Student: A loop tryptophan stands out at this site on the DUF192 domain-containing protein from Paracoccus. The target sequence is MVEVSVEIADTPETRAQGLMFRRELQRGKGMLFIYETPQPVSFWMRNTLIPLDMIFIDARGEVRHVHTMARPLDETSIPGAAPGDVAPERLMVLEVPGGDAARLGIRPGMALSHPRLPQEAALSPCD

The starting 80-residue minibinder is MRVEKVIELPEDNFLVRTDDGRLYFFFRETIDGKPYYDVGEPIGNPGIPSPKRYRIPADELSDGKPSVEEMEELIRKVRQ

Backbone model:
């Protein structure tokens, strides 16, 4: 079982701001981006000063794609879906310090348990 | 179209919500010692063309940064 303590970004404004201008983020901490509906997403590191891993999660809570070690200040678009993914929609994105996905063993196919997931569809429902 | 909310970020950066619920960034950047604003709508879908972006020298803005009226004008340009 892996636990990450998160800040929530669940409005257009908080999602667009994200972790911009943060100088540090402790290991085991992160930001959970939550969208109103499943949709394709992309991220960038504009104004982001620390390296991040990005974990893209679908509406069932399945980790579908992990982008590791996004570079500070890199404005290149990071898609939330690997090439060829026929179901590119994401409901949540977890950002953690660069290297933390590997350290915590977070990989595609794992299931997130979180109360903001639709519980009837969730692979790992809350109890 | 009207600006509904302006969120000030560090270093004279802004996020702007319009009254129809859309969000725009106004990000300041320095190119060769000169400040600019990069204005656009955040990209949310890699399979859809990026929203148009507009870049303007900061010195063309009335106070070196956009007023609310200038934000509305620049957003209209981004939407075209």
């Amino acid at each position: 079982m892996v636990e990450v303590s998160v800040e929530i970004a669940d409005t257009p404004e908080t999602r667009a701001q994200g972790l911009m201008f943060r100088r540090e983020l402790q290991r085991g901490k992160g930001m959970l981006f939550i969208y109103e509906t499943p949709q394709p997403v992309s991220f960038w590191m504009r104004n982001t000063l620390i390296p991040l891993d990005m974990i893209f999660i679908d509406a069932r809570g399945e980790v579908r794609h992990v982008h590791t070690m996004a570079r500070p200040l890199d404005e290149t678009s990071i898609p939330g879906a690997a090439p060829g993914d026929v179901a590119p929609e994401r409901l949540m994105v977890l950002e953690v310090p660069g290297g933390d996905a590997a350290r915590l063993g977070i990989r595609p196919g794992m299931a997130l348990s979180h109360p903001r997931l639709p519980q009837e569809a969730a692979l790992s429902p809350c109890d | 179209m009207r600006v509904e909310k302006v969120i000030e970020l560090p270093e004279d950066n802004f996020l702007v919500r319009t009254d129809d619920g859309r969000l725009y960034f106004f990000f300041r950047e320095t190119i060769d010692g000169k400040p600019y604003y990069d204005v656009g709508e955040p990209i949310g879908n890699p399979g859809i063309p990026s929203p148009k972006r507009y870049r303007i020298p900061a010195d063309e803005l009335s106070d070196g940064k956009p007023s609310v009226e200038e934000m509305e004008e620049l957003i209209r340009k981004v939407r075209q």

How do they meet?

Tutor: The binder's strands lie across the target's Trp44, neighboring loop residues such as Met20, Phe21 and Arg46, and a helix running from Pro12 to Gln17. All structures and binding outcomes here are computed, with no experiment behind them.

Student: What do the binder substitutions D38Q and P46A do in the first round?

Tutor: The pair is predicted to be neutral, so the start remains the baseline. Gln38 replaces a salt bridge to the target's Arg46 with a hydrogen bond, which may be enough. Ala46 gives up proline's packing against the target's Pro40 and only grazes its Val41 and Ser42.

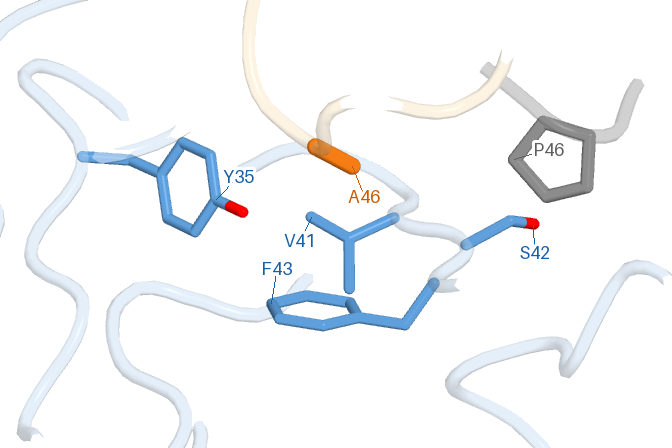
P46A near target Tyr35, Val41, Ser42 and Phe43, with the old binder overlaid on the new pose, the old side chain gray, the new orange and target residues blue. In every panel, a dashed line is a polar contact in that particular model; the discussion ignores those that don't recur across predictions.

Student: And P10I with R28W?

Tutor: Predicted binding is weaker. Ile10 rests on the target's Phe21 as proline did, while Trp28 loses arginine's faint contact with target Arg46. The binder's Phe27 and Arg53 also leave target Trp44, possibly explaining the decline.

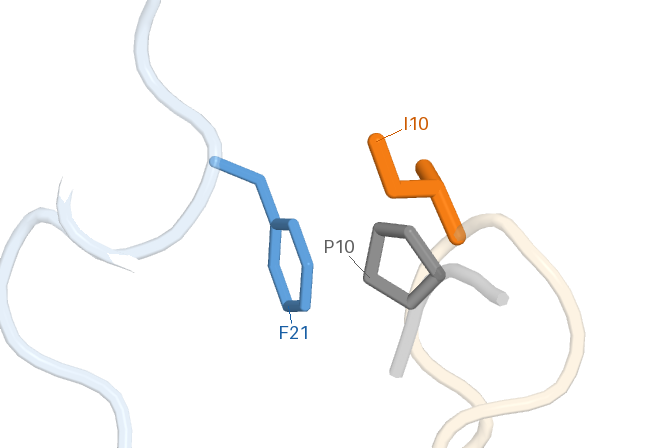
P10I beside target Phe21.

Student: What about G40M and I48F?

Tutor: Predicted affinity is higher, making this the baseline. Neither old residue had a steady contact. Now Met40 packs against target Trp44, although binder Phe25 and Arg53 leave it, and Phe48 brushes target Ser42 and Ser77. Binder Glu11 also gains a salt bridge to target Arg23. Neither substitution can take the credit alone.

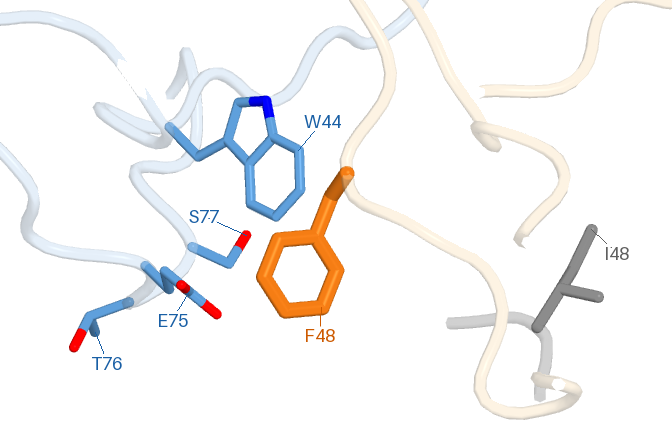
I48F near target Trp44, Glu75, Thr76 and Ser77, with the old binder overlaid on the new pose.

Student: L15V together with L23M?

Tutor: That scores far below the baseline, with no reliable docking predicted. Both leucines lay on the target helix, Leu15 against Glu13 and Gln17, Leu23 against Pro12 and Glu13. Shorter valine or more flexible methionine may spoil that fit.

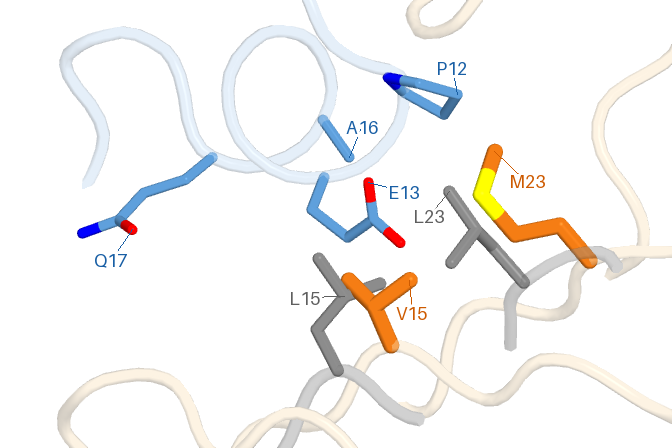
L15V and L23M by target Pro12, Glu13, Ala16 and Gln17.

Student: How do R17N and P49V fare?

Tutor: Predicted binding is much weaker. Asn17 makes a hydrogen bond to target Glu13 where arginine made a salt bridge. Position 49 has no steady contact either way, so I suspect the lost charge pair, though removing proline could alter the loop.

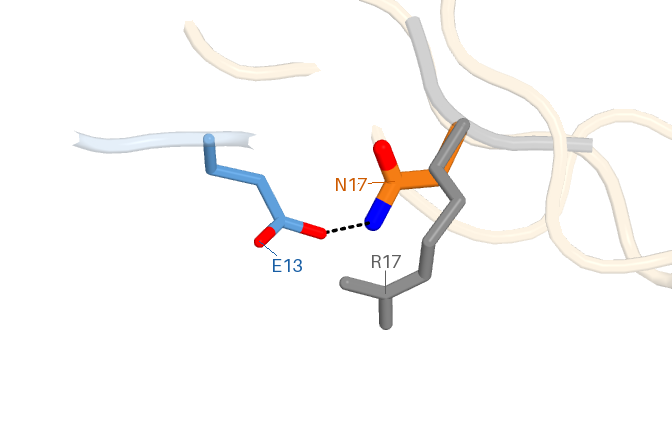
R17N beside target Glu13.

Student: Suppose we take R17M with N45F.

Tutor: They are predicted to be highly damaging, and the binder's placement becomes uncertain. Methionine cannot form the salt bridge to target Glu13, and bulky phenylalanine may not fit where Asn45 lay against target Tyr35.

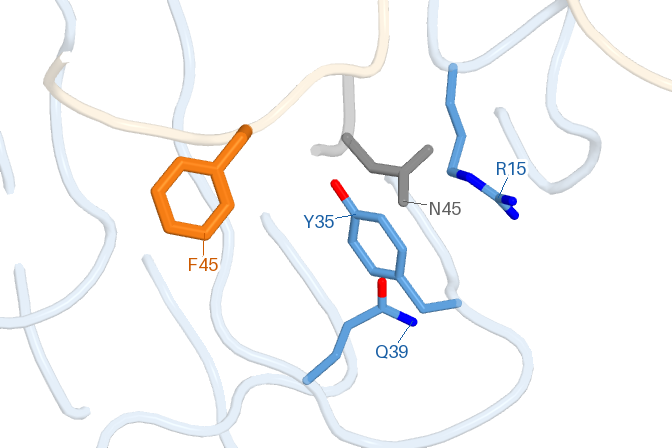
N45F near target Arg15, Tyr35 and Gln39, overlaid on the earlier design's pose.

Student: What happens with I7V and L9D?

Tutor: Predicted affinity is far lower, and no convincing complex emerges. Ile7 packed against target Glu13, and Leu9 against target Gln17 and Phe21. Valine shortens one contact, while aspartate puts a charge beside an aromatic ring, plausibly the larger cost.

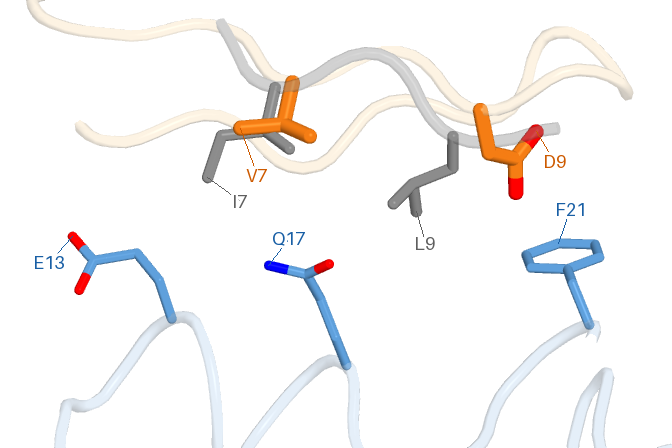
I7V and L9D near target Glu13, Gln17 and Phe21, overlaid on the earlier design's pose.

Student: And R17E with L23M?

Tutor: This pair is predicted to be severely deleterious, leaving the docking unresolved. Glutamate would repel target Glu13, which arginine attracted. Methionine also replaces the leucine on target Pro12 and Glu13, so the blame cannot be divided.

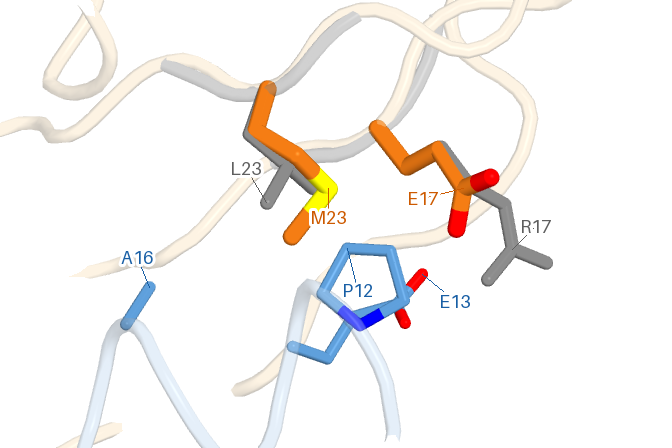
R17E and L23M near target Pro12, Glu13 and Ala16, overlaid on the earlier design's pose.

Student: F27Y by itself?

Tutor: It scores far below the baseline and yields no trustworthy pose. Phe27 sat against the target's Met20, Trp44 and Arg46. Tyrosine adds only a hydroxyl, which suggests that this spot lacks room or a partner for it.

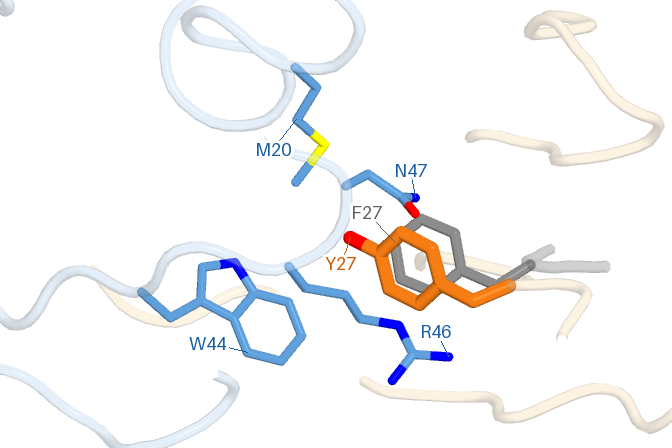
F27Y among target Met20, Trp44, Arg46 and Asn47.

Student: What does F48P do?

Tutor: Predicted binding is stronger, and it joins the baseline. Phenylalanine only skimmed target Ser42 and Ser77, whereas Pro48 packs against target Trp44 and Ser77. The binder's Gly44 and Gly47 gain backbone hydrogen bonds with target Ser42. Proline probably holds the loop in a shape that allows this pairing.

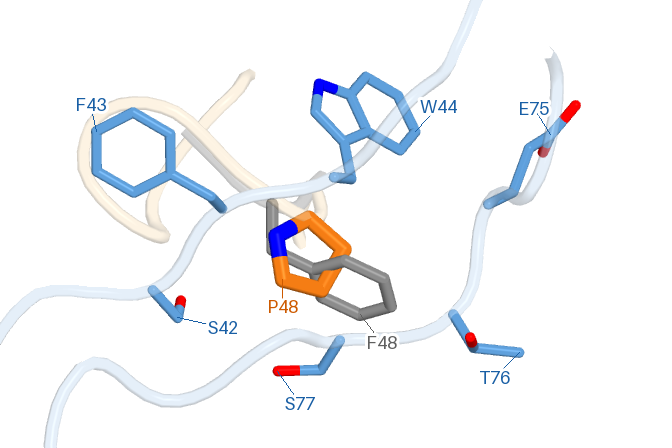
F48P near target Ser42, Phe43, Trp44, Glu75, Thr76 and Ser77.

Student: How about N13R and R53M?

Tutor: Predicted affinity is much lower, with no dependable binding arrangement. Asn13 rested on target Phe21, where arginine may be too large. Met53 removes a salt bridge to target Glu75, but also a like charge near target Arg46, so the cause is unclear.

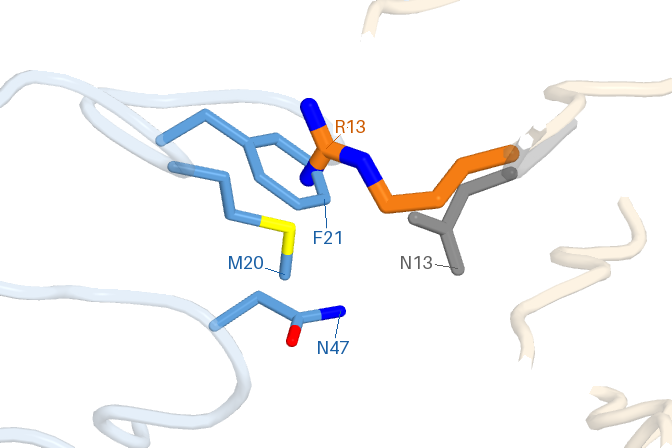
N13R near target Met20, Phe21 and Asn47, overlaid on the earlier design's pose.

Student: L23V with F25Q?

Tutor: The combination is predicted to be very damaging. Val23 still meets target Pro12 and Glu13. Gln25 hydrogen-bonds to the backbone of target Ala16 but gives up the ring's packing on target Ala16, Met20 and Trp44, likely a poor trade. Binder Glu11 also loses its salt bridge, and binder Gly44 a bond to target Ser42.

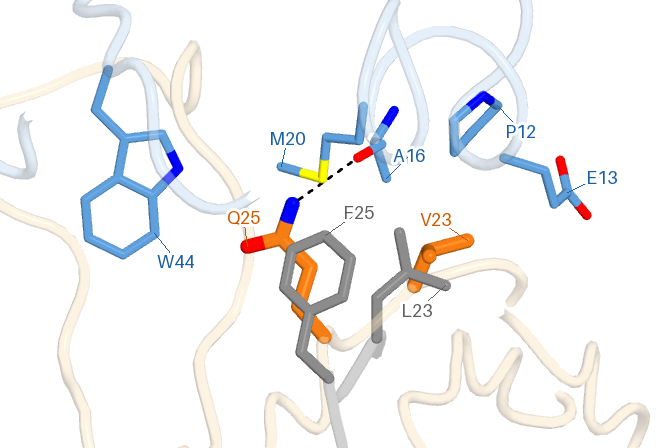
L23V and F25Q near target Pro12, Glu13, Ala16, Met20 and Trp44.

Student: And L23A alone?

Tutor: Predicted binding is far weaker, and the binder finds no well-defined position. This isolates Leu23, whose bulk against target Pro12 and Glu13 a methyl group apparently cannot replace.

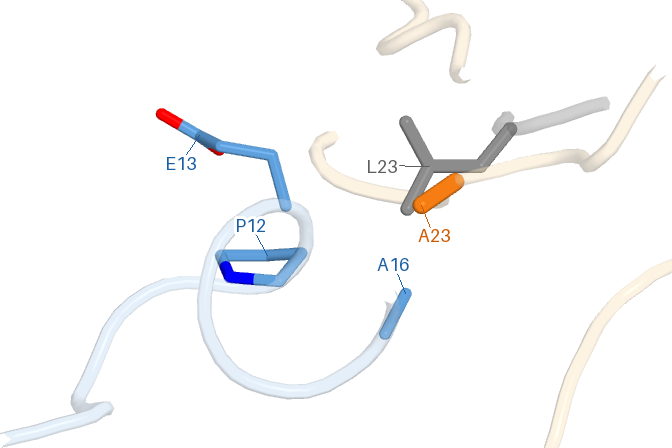
L23A by target Pro12, Glu13 and Ala16.

Student: What about G44P in the binder's loop?

Tutor: It is predicted to be deleterious. Glycine's backbone hydrogen-bonded with target Ser42, while proline, stiffer and lacking an amide hydrogen, only brushes it. Binder Asn45 also loses contact with target Tyr35 and Gln39, suggesting a shifted loop.

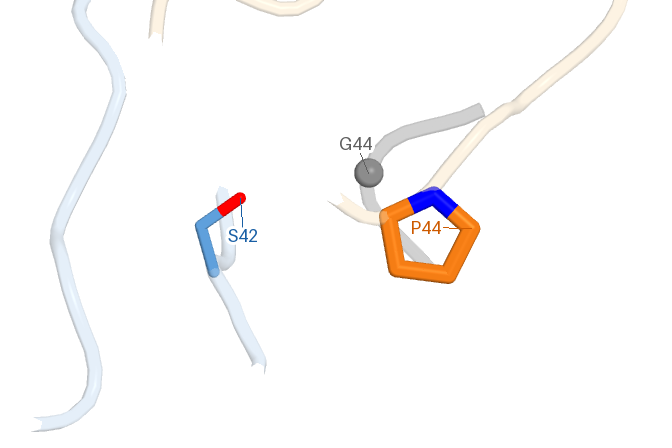
G44P beside target Ser42.

Student: What comes of F25Y and P42N?

Tutor: They are predicted to be beneficial and are carried forward. Tyr25 keeps the ring against target Ala16, Met20 and Trp44 and adds a hydrogen bond to Ala16's backbone. Asn42 lightly touches that alanine, where proline had no steady contact. A few contacts go, including binder Gly44's bonding to target Ser42. Tyrosine is the likelier contributor, but it is not isolated.

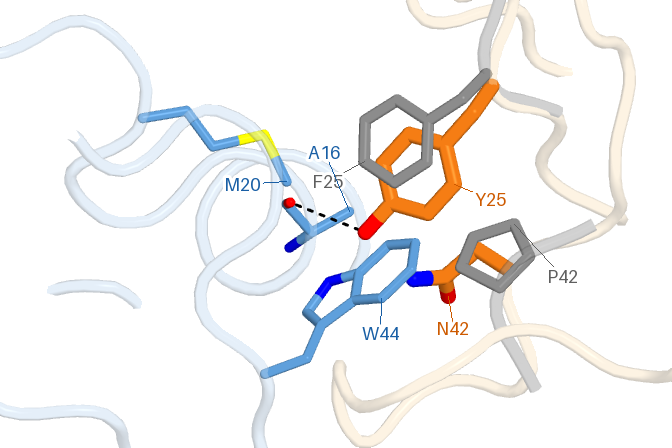
F25Y and P42N near target Ala16, Met20 and Trp44.

Student: And L23I with G44A?

Tutor: That scores below the baseline. Ile23 still packs on target Pro12 and Glu13, and Ala44 grazes target Ser42, which glycine no longer steadily contacted. Binder Asp38 loses its salt bridge to target Arg46, but these contacts do not reveal which substitution is responsible.

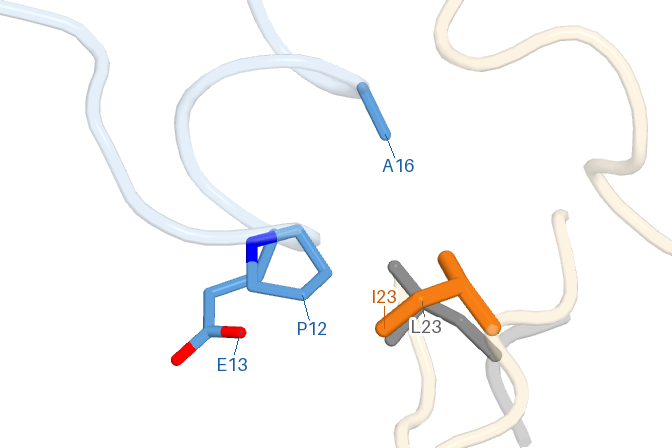
L23I by target Pro12, Glu13 and Ala16.

Student: Which design is best overall?

Tutor: The one carrying F25Y, G40M, P42N and I48P relative to the start. Its predicted binding is far stronger than the start's, and its modelled interface is confident. Its sequence is MRVEKVIELPEDNFLVRTDDGRLYYFFRETIDGKPYYDVMENIGNPGPPSPKRYRIPADELSDGKPSVEEMEELIRKVRQ

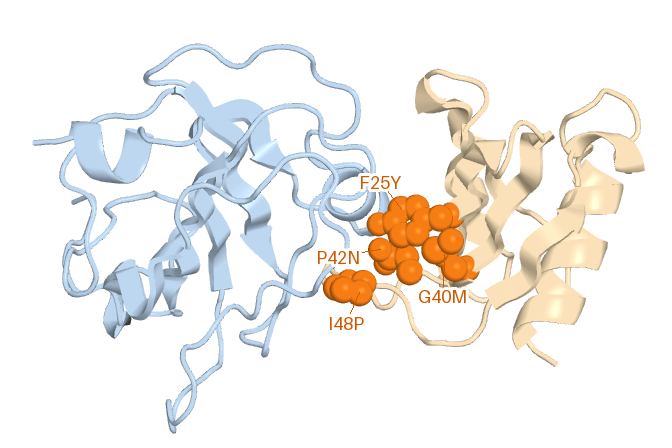
The final complex, with the target pale blue, the binder pale orange and side chains that differ from the start as orange spheres.

Student: So what does this target want?

Tutor: The predictions favor hydrophobic cover along the target's helix and Phe21, supplied by binder Ile7, Leu9, Leu15 and especially Leu23, with binder Arg17 pairing with target Glu13. Against target Met20 and Trp44 they favor aromatic rings: tyrosine at binder position 25, where the hydroxyl finds a backbone partner, and phenylalanine at 27.

They also favor proline at binder position 48, against target Trp44, in a loop whose Asn45 and Gly47 pair backbones with target Ser42. Binder Glu11 complements target Arg23, and binder Glu29 and Asp38 complement target Arg46, though glutamine at 38 appears tolerated.

The clearest things to avoid on the binder are alanine at 23, tyrosine at 27 and proline at 44. Paired substitutions also argue, less directly, against losing the positive charge at 17, the ring at 25 or the hydrophobic side chain at 9.